# Fitting a minibinder to a small ubiquitin-related modifier

An exposed β-strand edge beside a helix poses a mixed chemical problem. Its backbone offers hydrogen bonds, while greasy and polar side chains lie close together nearby, so a binder has to cover the former without stranding the latter. Here the target is the small ubiquitin-related modifier of Panagrolaimus sp. JU765, and the binder has 82 residues.

Target sequence: MSENEQKPQNNAEGGGIQAQDYIKLIVVGLDGIEVHFRVKYGASMEKLKKSYCECTGLHVNCFRFLFDGSRFGDEDTPKTLEMEENDVVQTFPELPCCLRCATAMKQK

Starting binder: PPLRSIDDVRRFLLEVRRNGLSPGALREVKRRVRAFVENTGPSPREIFQILHLMHFILGEEARDVVRELARRFSLKIEVTVD

Computed backbone of the complex, before any changes:
């Protein structure tokens, strides 16, 4: 009468982060101000870029986004970039665009 | 005259830029933006937007004021991306 013992499930020691799992990324922007993102491992980085720009109120073209010193594409994901928990994305302004957006009059 | 909207803040910052940025002008920017936040209670995202306006309209010389205001208002922004 010992059928109550469940065998431990296989714990894949080298298992990767699944596409539906979230990781935390730290997006560092103007003057060192951080925005903390929880991003699905399989989500497109386009979504991250758009969300960041929505927070700033500026157009997505106003920023360069870098990981490990390199730009990444909209089709990249945390998985394809091999990102880890607490990895940092740096943003840098495209000054002509950012100034134009910041000075723009409210559209009708 | 008190600032009443983010558009008022933008117009004020543009006027400061036109007149030239001095230590006195930076103190006035800090005072009026702080008063706006305290009087109108904007959301953390709206405060983040104001800080960006300060940076891009006034330039890097506003950096210390931007950082001080972010710290004073305990600005924390978290976003979830599905």
């Amino acid at each position: 009468m010992s059928e109550n013992e469940q065998k431990p499930q296989n714990n894949a020691e080298g298992g990767g982060i699944q596409a539906q799992d979230y990781i935390k990324l730290i997006v560092v922007g103007l003057d060192g101000i951080e925005v903390h993102f929880r991003v699905k491992y399989g989500a497109s980085m386009e979504k991250l870029k758009k969300s960041y720009c929505e927070c700033t109120g500026l157009h997505v073209n106003c920023f360069r986004f870098l990981f490990d010193g390199s730009r990444f594409g909209d089709e990249d994901t945390p998985k394809t970039l091999e990102m880890e928990e607490n990895d940092v994305v740096q943003t840098f302004p495209e000054l002509p665009c950012c100034l134009r957006c910041a000075t723009a009059m409210k559209q009708k | 005259p008190p600032l009443r909207s983010i558009d008022d803040v933008r117009r004020f910052l543009l006027e400061v830029r036109r007149n030239g940025l001095s230590p006195g002008a930076l103190r006035e920017v800090k005072r009026r933006v702080r008063a706006f936040v305290e009087n109108t209670g904007p959301s953390p995202r709206e405060i983040f937007q104001i800080l960006h306006l300060m940076h891009f309209i006034l330039g890097e010389e506003a950096r210390d004021v931007v950082r001080e205001l972010a710290r004073r208002f305990s600005l924390k922004i978290e976003v979830t991306v599905d």

All structures and outcomes are computed rather than measured, with changes in binding taken from how a structure prediction model rates each variant's interface.

At the start, the binder's strand pairs with the target's H36 to K40, its third helix lies across target residues L30, C55 and T56, and its first and fourth helices flank the site. Each mutant is made from, and compared with, the baseline, meaning the best design so far.

## Q49H and F56K

What happens with histidine at binder position 49 and lysine at 56, both in the third helix? Predicted binding is far weaker. Q49 originally rests on the target's T56 and G57, and F56 among its L30, L58, F63, P93 and C98. The mutant cannot be placed reliably. Putting a charge in that hydrophobic pocket is a likely cause, though the histidine may contribute.

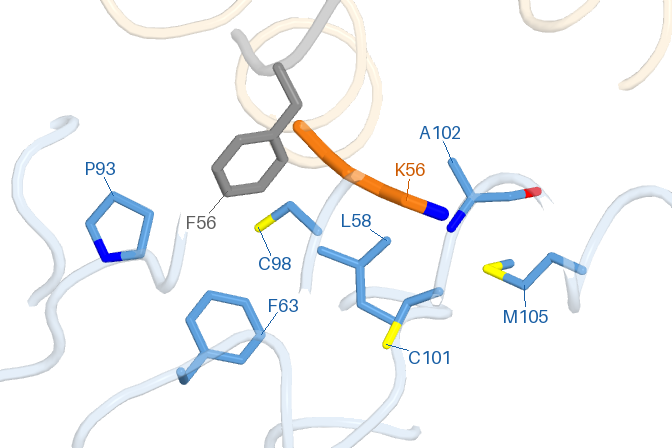
F56K near target residues L58, F63, P93 and C98, with the old side chain gray, the new one orange and the target's residues blue. Dashes in these pictures mark polar contacts in a single prediction; the text counts only contacts that most of the models share.

## Q49L

How does leucine fare at 49? It underperforms in silico. Glutamine lies against the target's T56 and G57, whereas leucine only grazes T56. This spot may prefer a polar side chain.

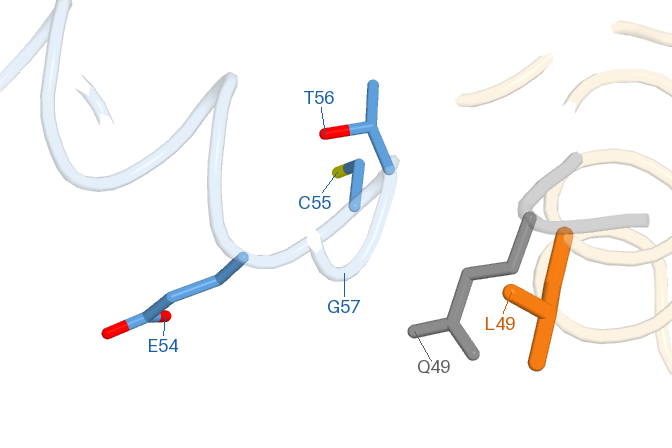
Q49L beside target residues C55, T56 and G57.

## L51F

What does an aromatic ring do at 51, in the same helix? The mutant is superior by the score. Leucine hardly reaches the target's I33, but phenylalanine rests against it, plausibly covering more hydrophobic surface. Binder R11 also meets target M105. L51F enters the baseline.

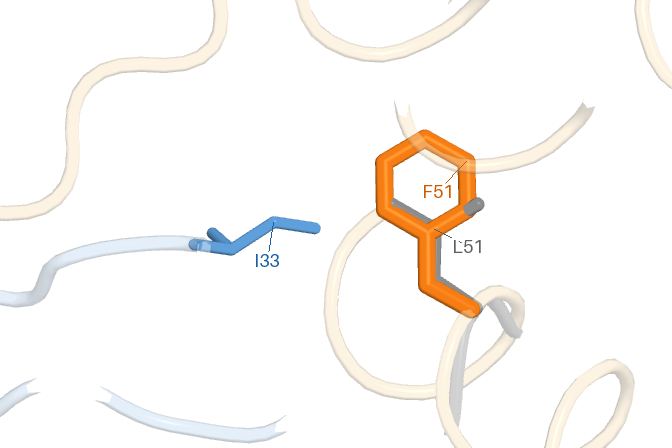
L51F beside target residue I33.

## F48L and H52T

What follows from shrinking two neighbors on the third helix? Predicted binding is stronger, and both replacements are kept. L48 retains the target's C55 and T56 but gives up phenylalanine's contacts with I33, V35 and Y52. T52 holds target T56 and L58 while releasing L30. Smaller side chains may let the helix settle, and binder F56 now reaches target F63.

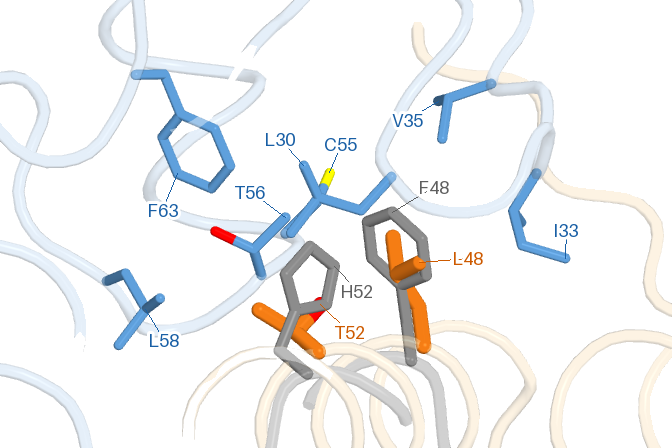
F48L and H52T among target residues L30, I33, V35, C55, T56 and L58.

## Q49T and H55T

How do threonines fare at 49 and 55? The score is essentially unchanged, so the baseline stands. T49 trades contact with target G57 for hydrogen bonds to the backbone of C55 and T56. T55 keeps histidine's hydrogen bond to target D31 but loses its packing on L30 and D31. Gains and losses may cancel.

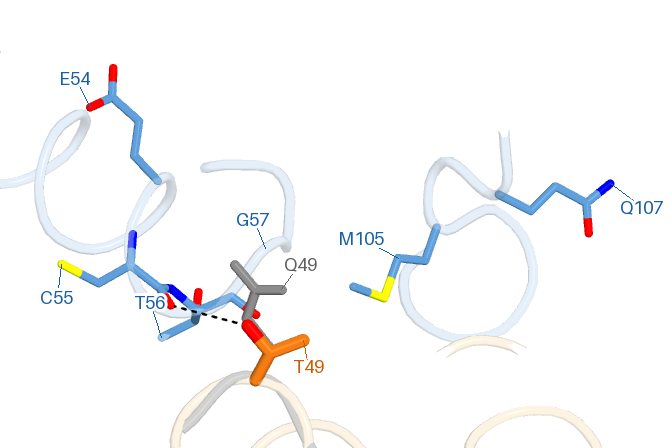
Q49T near target residues C55, T56, G57 and M105.

## I77V

Does trimming position 77 in the binder's strand matter? The mutant ties in silico and is not adopted. Like isoleucine, valine leans on the target's V35 and pairs with the backbone of H36, so the extra methyl group seems dispensable.

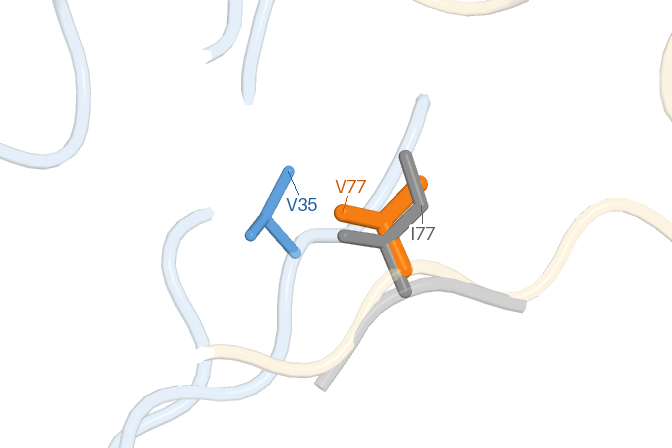
I77V beside target residue V35.

## I6V and Q49E

What about valine at 6, in the first helix, with glutamate at 49? The pair is inferior by the score. Position 6 loses a faint contact with target Q107, and E49 keeps target T56 but loses G57. A negative charge may sit poorly near backbone carbonyls, although neither replacement is tested alone.

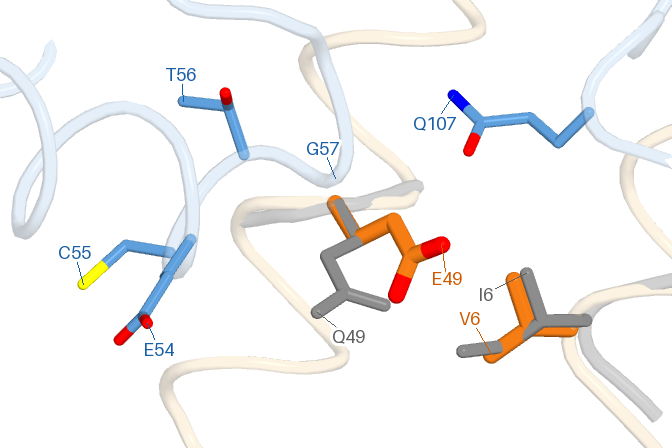
Q49E and I6V with target residues E54, T56, G57 and Q107.

## E78K

What does reversing the charge at strand position 78 do? Predicted binding is weaker. Both side chains merely brush the target's H36, so that contact explains little. Lysine may be repelled by the target's nearby R38.

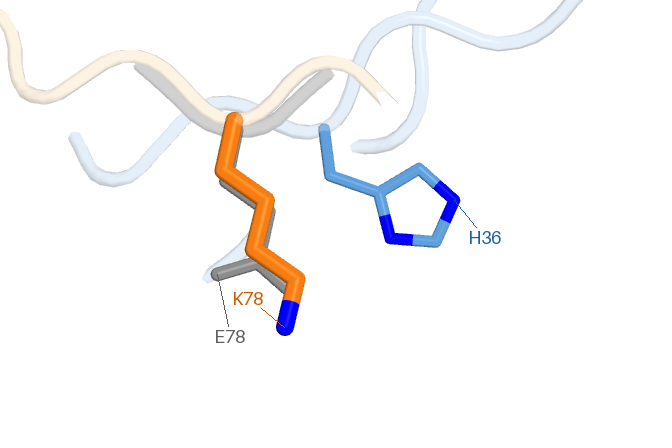
E78K beside target residue H36.

## R10S and L48I

How does serine at 10, in the first helix, combine with isoleucine at 48? The mutant underperforms by a wide margin in silico. R10 hydrogen-bonds to the backbone of target M105 and lies against K106, which the short serine scarcely reaches. I48 keeps target T56 but loses C55. Either loss could be responsible.

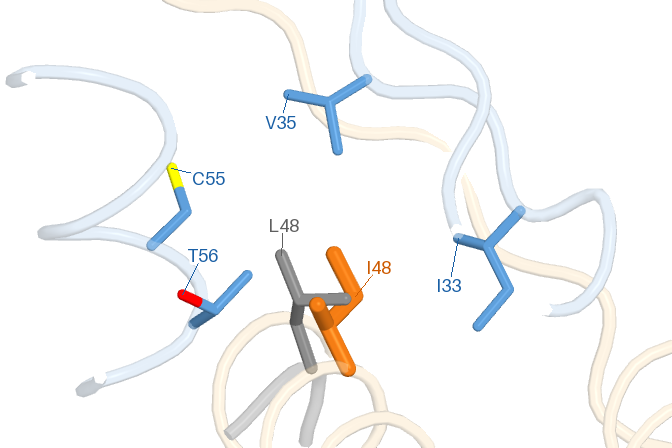
L48I near target residues I33, V35, C55 and T56.

## R45I and F56M

What comes of isoleucine at 45 and methionine at 56? This mutant outperforms in silico and becomes the baseline. I45 touches the target's C55 as arginine does, but without a charge. M56 keeps target L30, L58 and C98, gives up C62, F63 and P93, and adds A102. Binder Q49 gains a hydrogen bond to the backbone of target C55. Flexible methionine may fit the pocket more easily, but the credit cannot be divided.

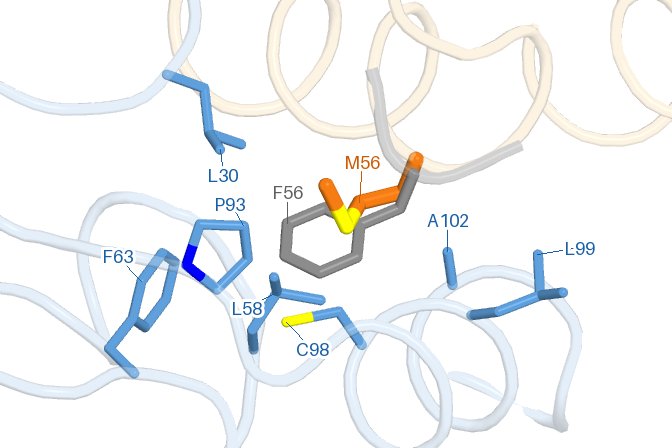
F56M among target residues L30, L58, F63, P93, C98 and A102.

## T52H

What if histidine returns to 52? It is inferior by the score. In this baseline threonine touches the target's L30, T56 and L58. Histidine keeps all three, adds F63 and hydrogen-bonds to target Y52, so more contacts need not mean a better prediction. The polar ring may be costly to bury, and binder T80 also loses target R38.

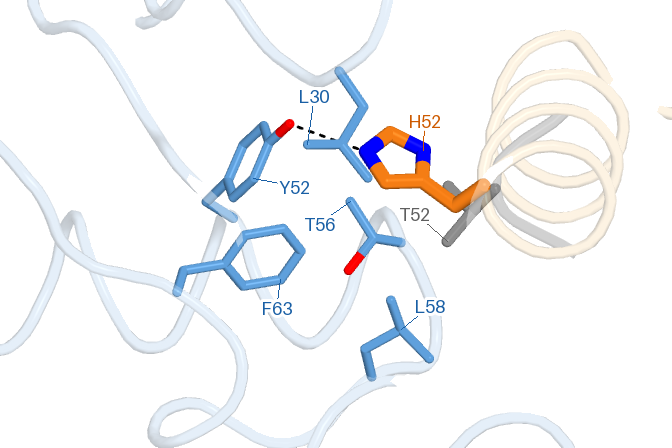
T52H among target residues L30, Y52, T56, L58 and F63.

## D7E and H55V

How does glutamate at 7, in the first helix, fare with valine at 55? Predicted binding is weaker. E7 reaches target M105, where aspartate has no lasting contact. V55 still touches target L30 and D31 but cannot hydrogen-bond to D31, and binder R63 loses its salt bridge there. The acid may be left short of polar partners.

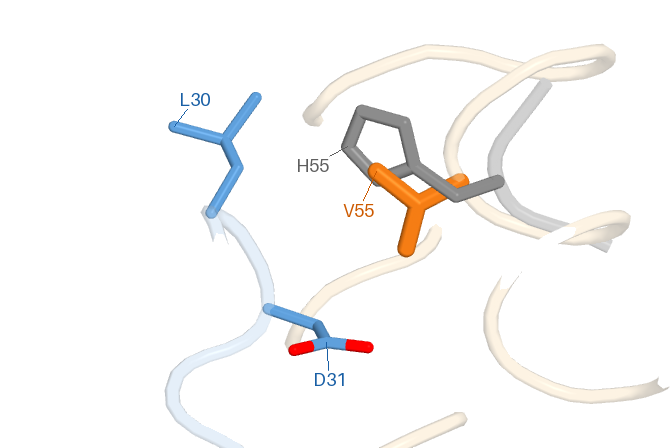
H55V beside target residues L30 and D31.

## D7E and I77V

And D7E together with I77V? The mutant is level in silico and is set aside. Neither acid at 7 holds onto the target, and V77 preserves the contacts with target V35 and H36. That points to H55V as the likelier liability in the previous mutant.

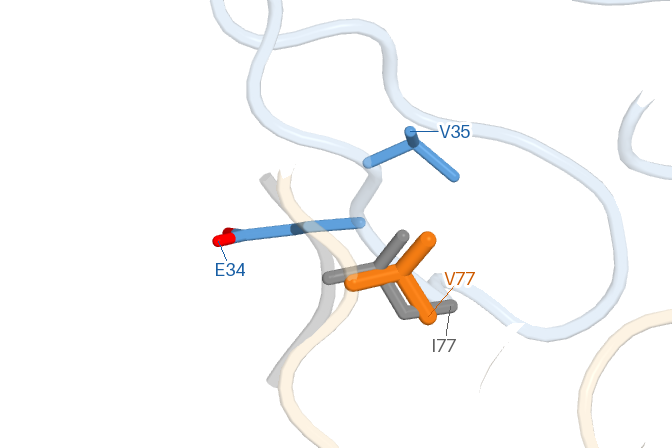
I77V near target residues E34 and V35.

## Q49V and H55F

What happens with hydrophobic residues at both 49 and 55? The mutant underperforms in silico. V49 stays on target T56 but loses the hydrogen bond to C55. F55 covers target L30 and D31 without histidine's hydrogen bond, and binder R63's salt bridge disappears. Both positions seem to favor polar groups, though their effects are not separated.

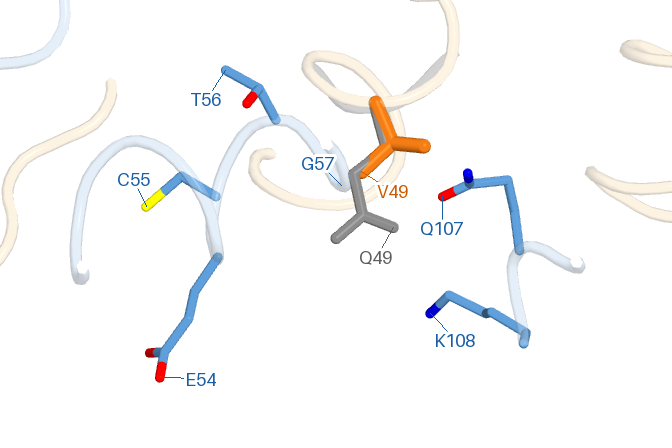
Q49V near target residues C55, T56 and G57.

## D7E and R63L

What does leucine at 63, in the fourth helix, do alongside D7E? Predicted binding is about the same, and the baseline stays. E7 only skims target M105. L63 exchanges the salt bridge with target D31 for packing on L30 and D31, and binder H55 loses its hydrogen bond too. Those polar links are therefore not indispensable, perhaps because new packing compensates, including binder F51 regaining target I33.

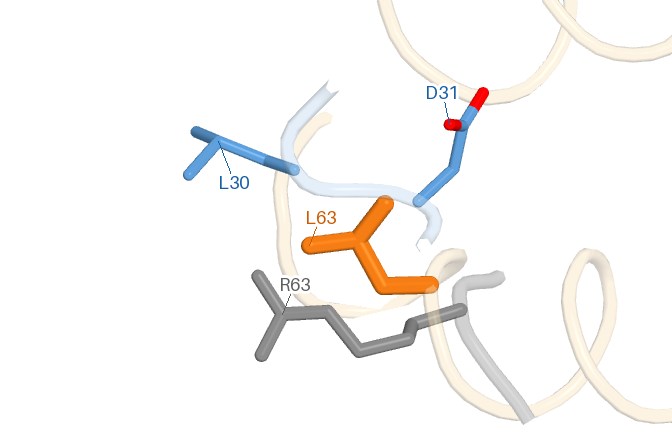
R63L beside target residues L30 and D31.

## V79I

Does a larger side chain at strand position 79 matter? The score hardly moves, and valine stays. Isoleucine keeps the backbone pairing with target H36 and R38 and the contact with F37. It adds target C55, possibly offset by binder L48 losing target T56.

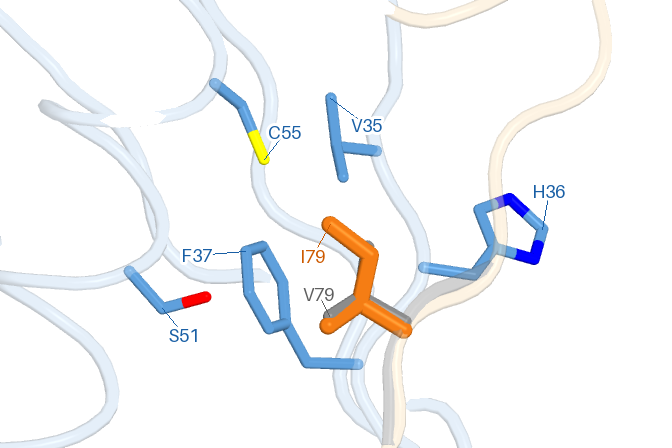
V79I among target residues H36, F37 and C55.

## L14V and K76R

What about valine at 14, in the first helix, with arginine at loop position 76? The mutant matches the baseline in silico and is not kept. V14 touches target T103 as leucine does, and neither basic residue at 76 engages the target steadily.

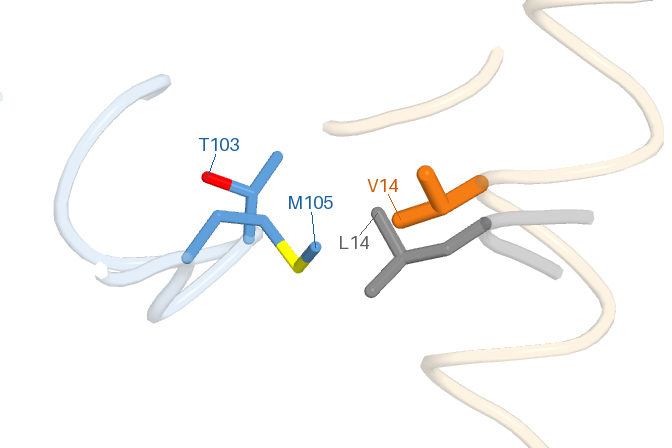
L14V near target residues T103 and M105.

## H55N and V81E

How do asparagine at 55 and glutamate at 81, the strand's end, fare? They are inferior by the score. N55 keeps the hydrogen bond to target D31 but loses packing on L30 and D31. E81 gains hydrogen bonds to target Y22 and S51 but loses valine's contact with F37. A charge may suit this partly hydrophobic spot poorly, though the asparagine could share the blame.

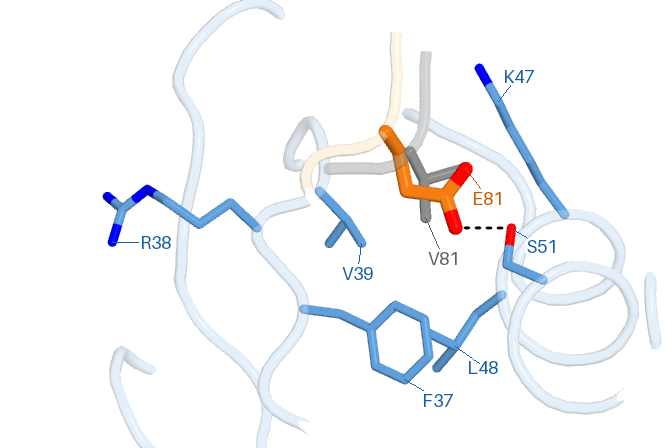
V81E among target residues F37, V39, K47 and S51.

## I77F

What does phenylalanine do at 77? Predicted binding is much weaker. It retains isoleucine's contacts with target V35 and H36 and adds I33, so the contacts do not explain the drop. Since valine is tolerated, the ring may be too bulky.

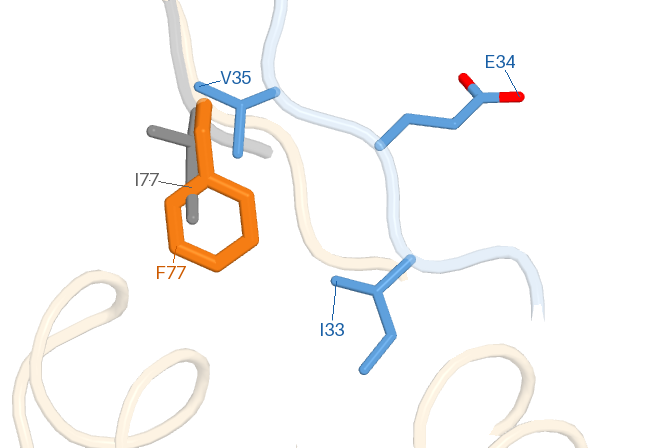
I77F near target residues I33, E34 and V35.

## What this target wants

The best design carries R45I, F48L, L51F, H52T and F56M, all in the third helix. It far outperforms the start in silico, and its interface is modelled with confidence.

Final binder: PPLRSIDDVRRFLLEVRRNGLSPGALREVKRRVRAFVENTGPSPIEILQIFTLMHMILGEEARDVVRELARRFSLKIEVTVD

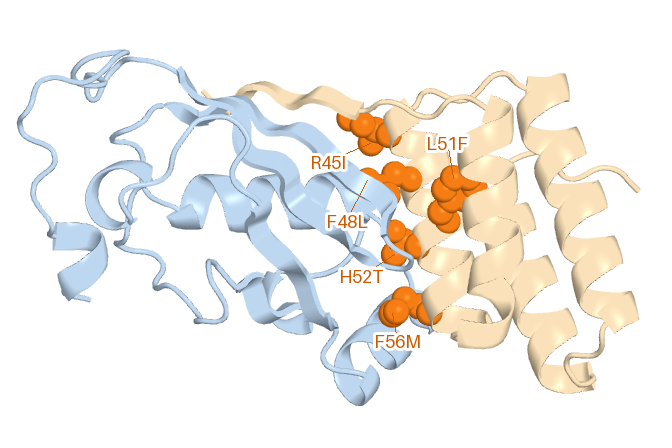
The whole final complex, with the target pale blue, the binder pale orange and side chains that differ from the start as orange spheres.

The predictions favor a binder strand paired with the target's H36 and R38, with compact aliphatic residues at 77, 79 and 81 covering target V35, F37 and V39. They also favor glutamate at 78, which forms a salt bridge with target R38 in the final model.

On the binder's third helix, they favor isoleucine at 45 and leucine at 48 against target C55, a small threonine at 52, and methionine at 56 among target L30, L58, C98 and A102. Phenylalanine is preferred at 51, although its contact with target I33 comes and goes. Neutral hydrogen-bonding side chains suit 49, by target C55, and 55, by target D31. Binder R10 is worth keeping for its reach to the target's backbone.

The clearest things to avoid are a ring at 77, histidine at 52, lysine at 78 and leucine at 49. On the less certain evidence of paired replacements, the predictions also disfavor charges at 49, 56 and 81, hydrophobic residues at 55, and serine at 10 combined with isoleucine at 48.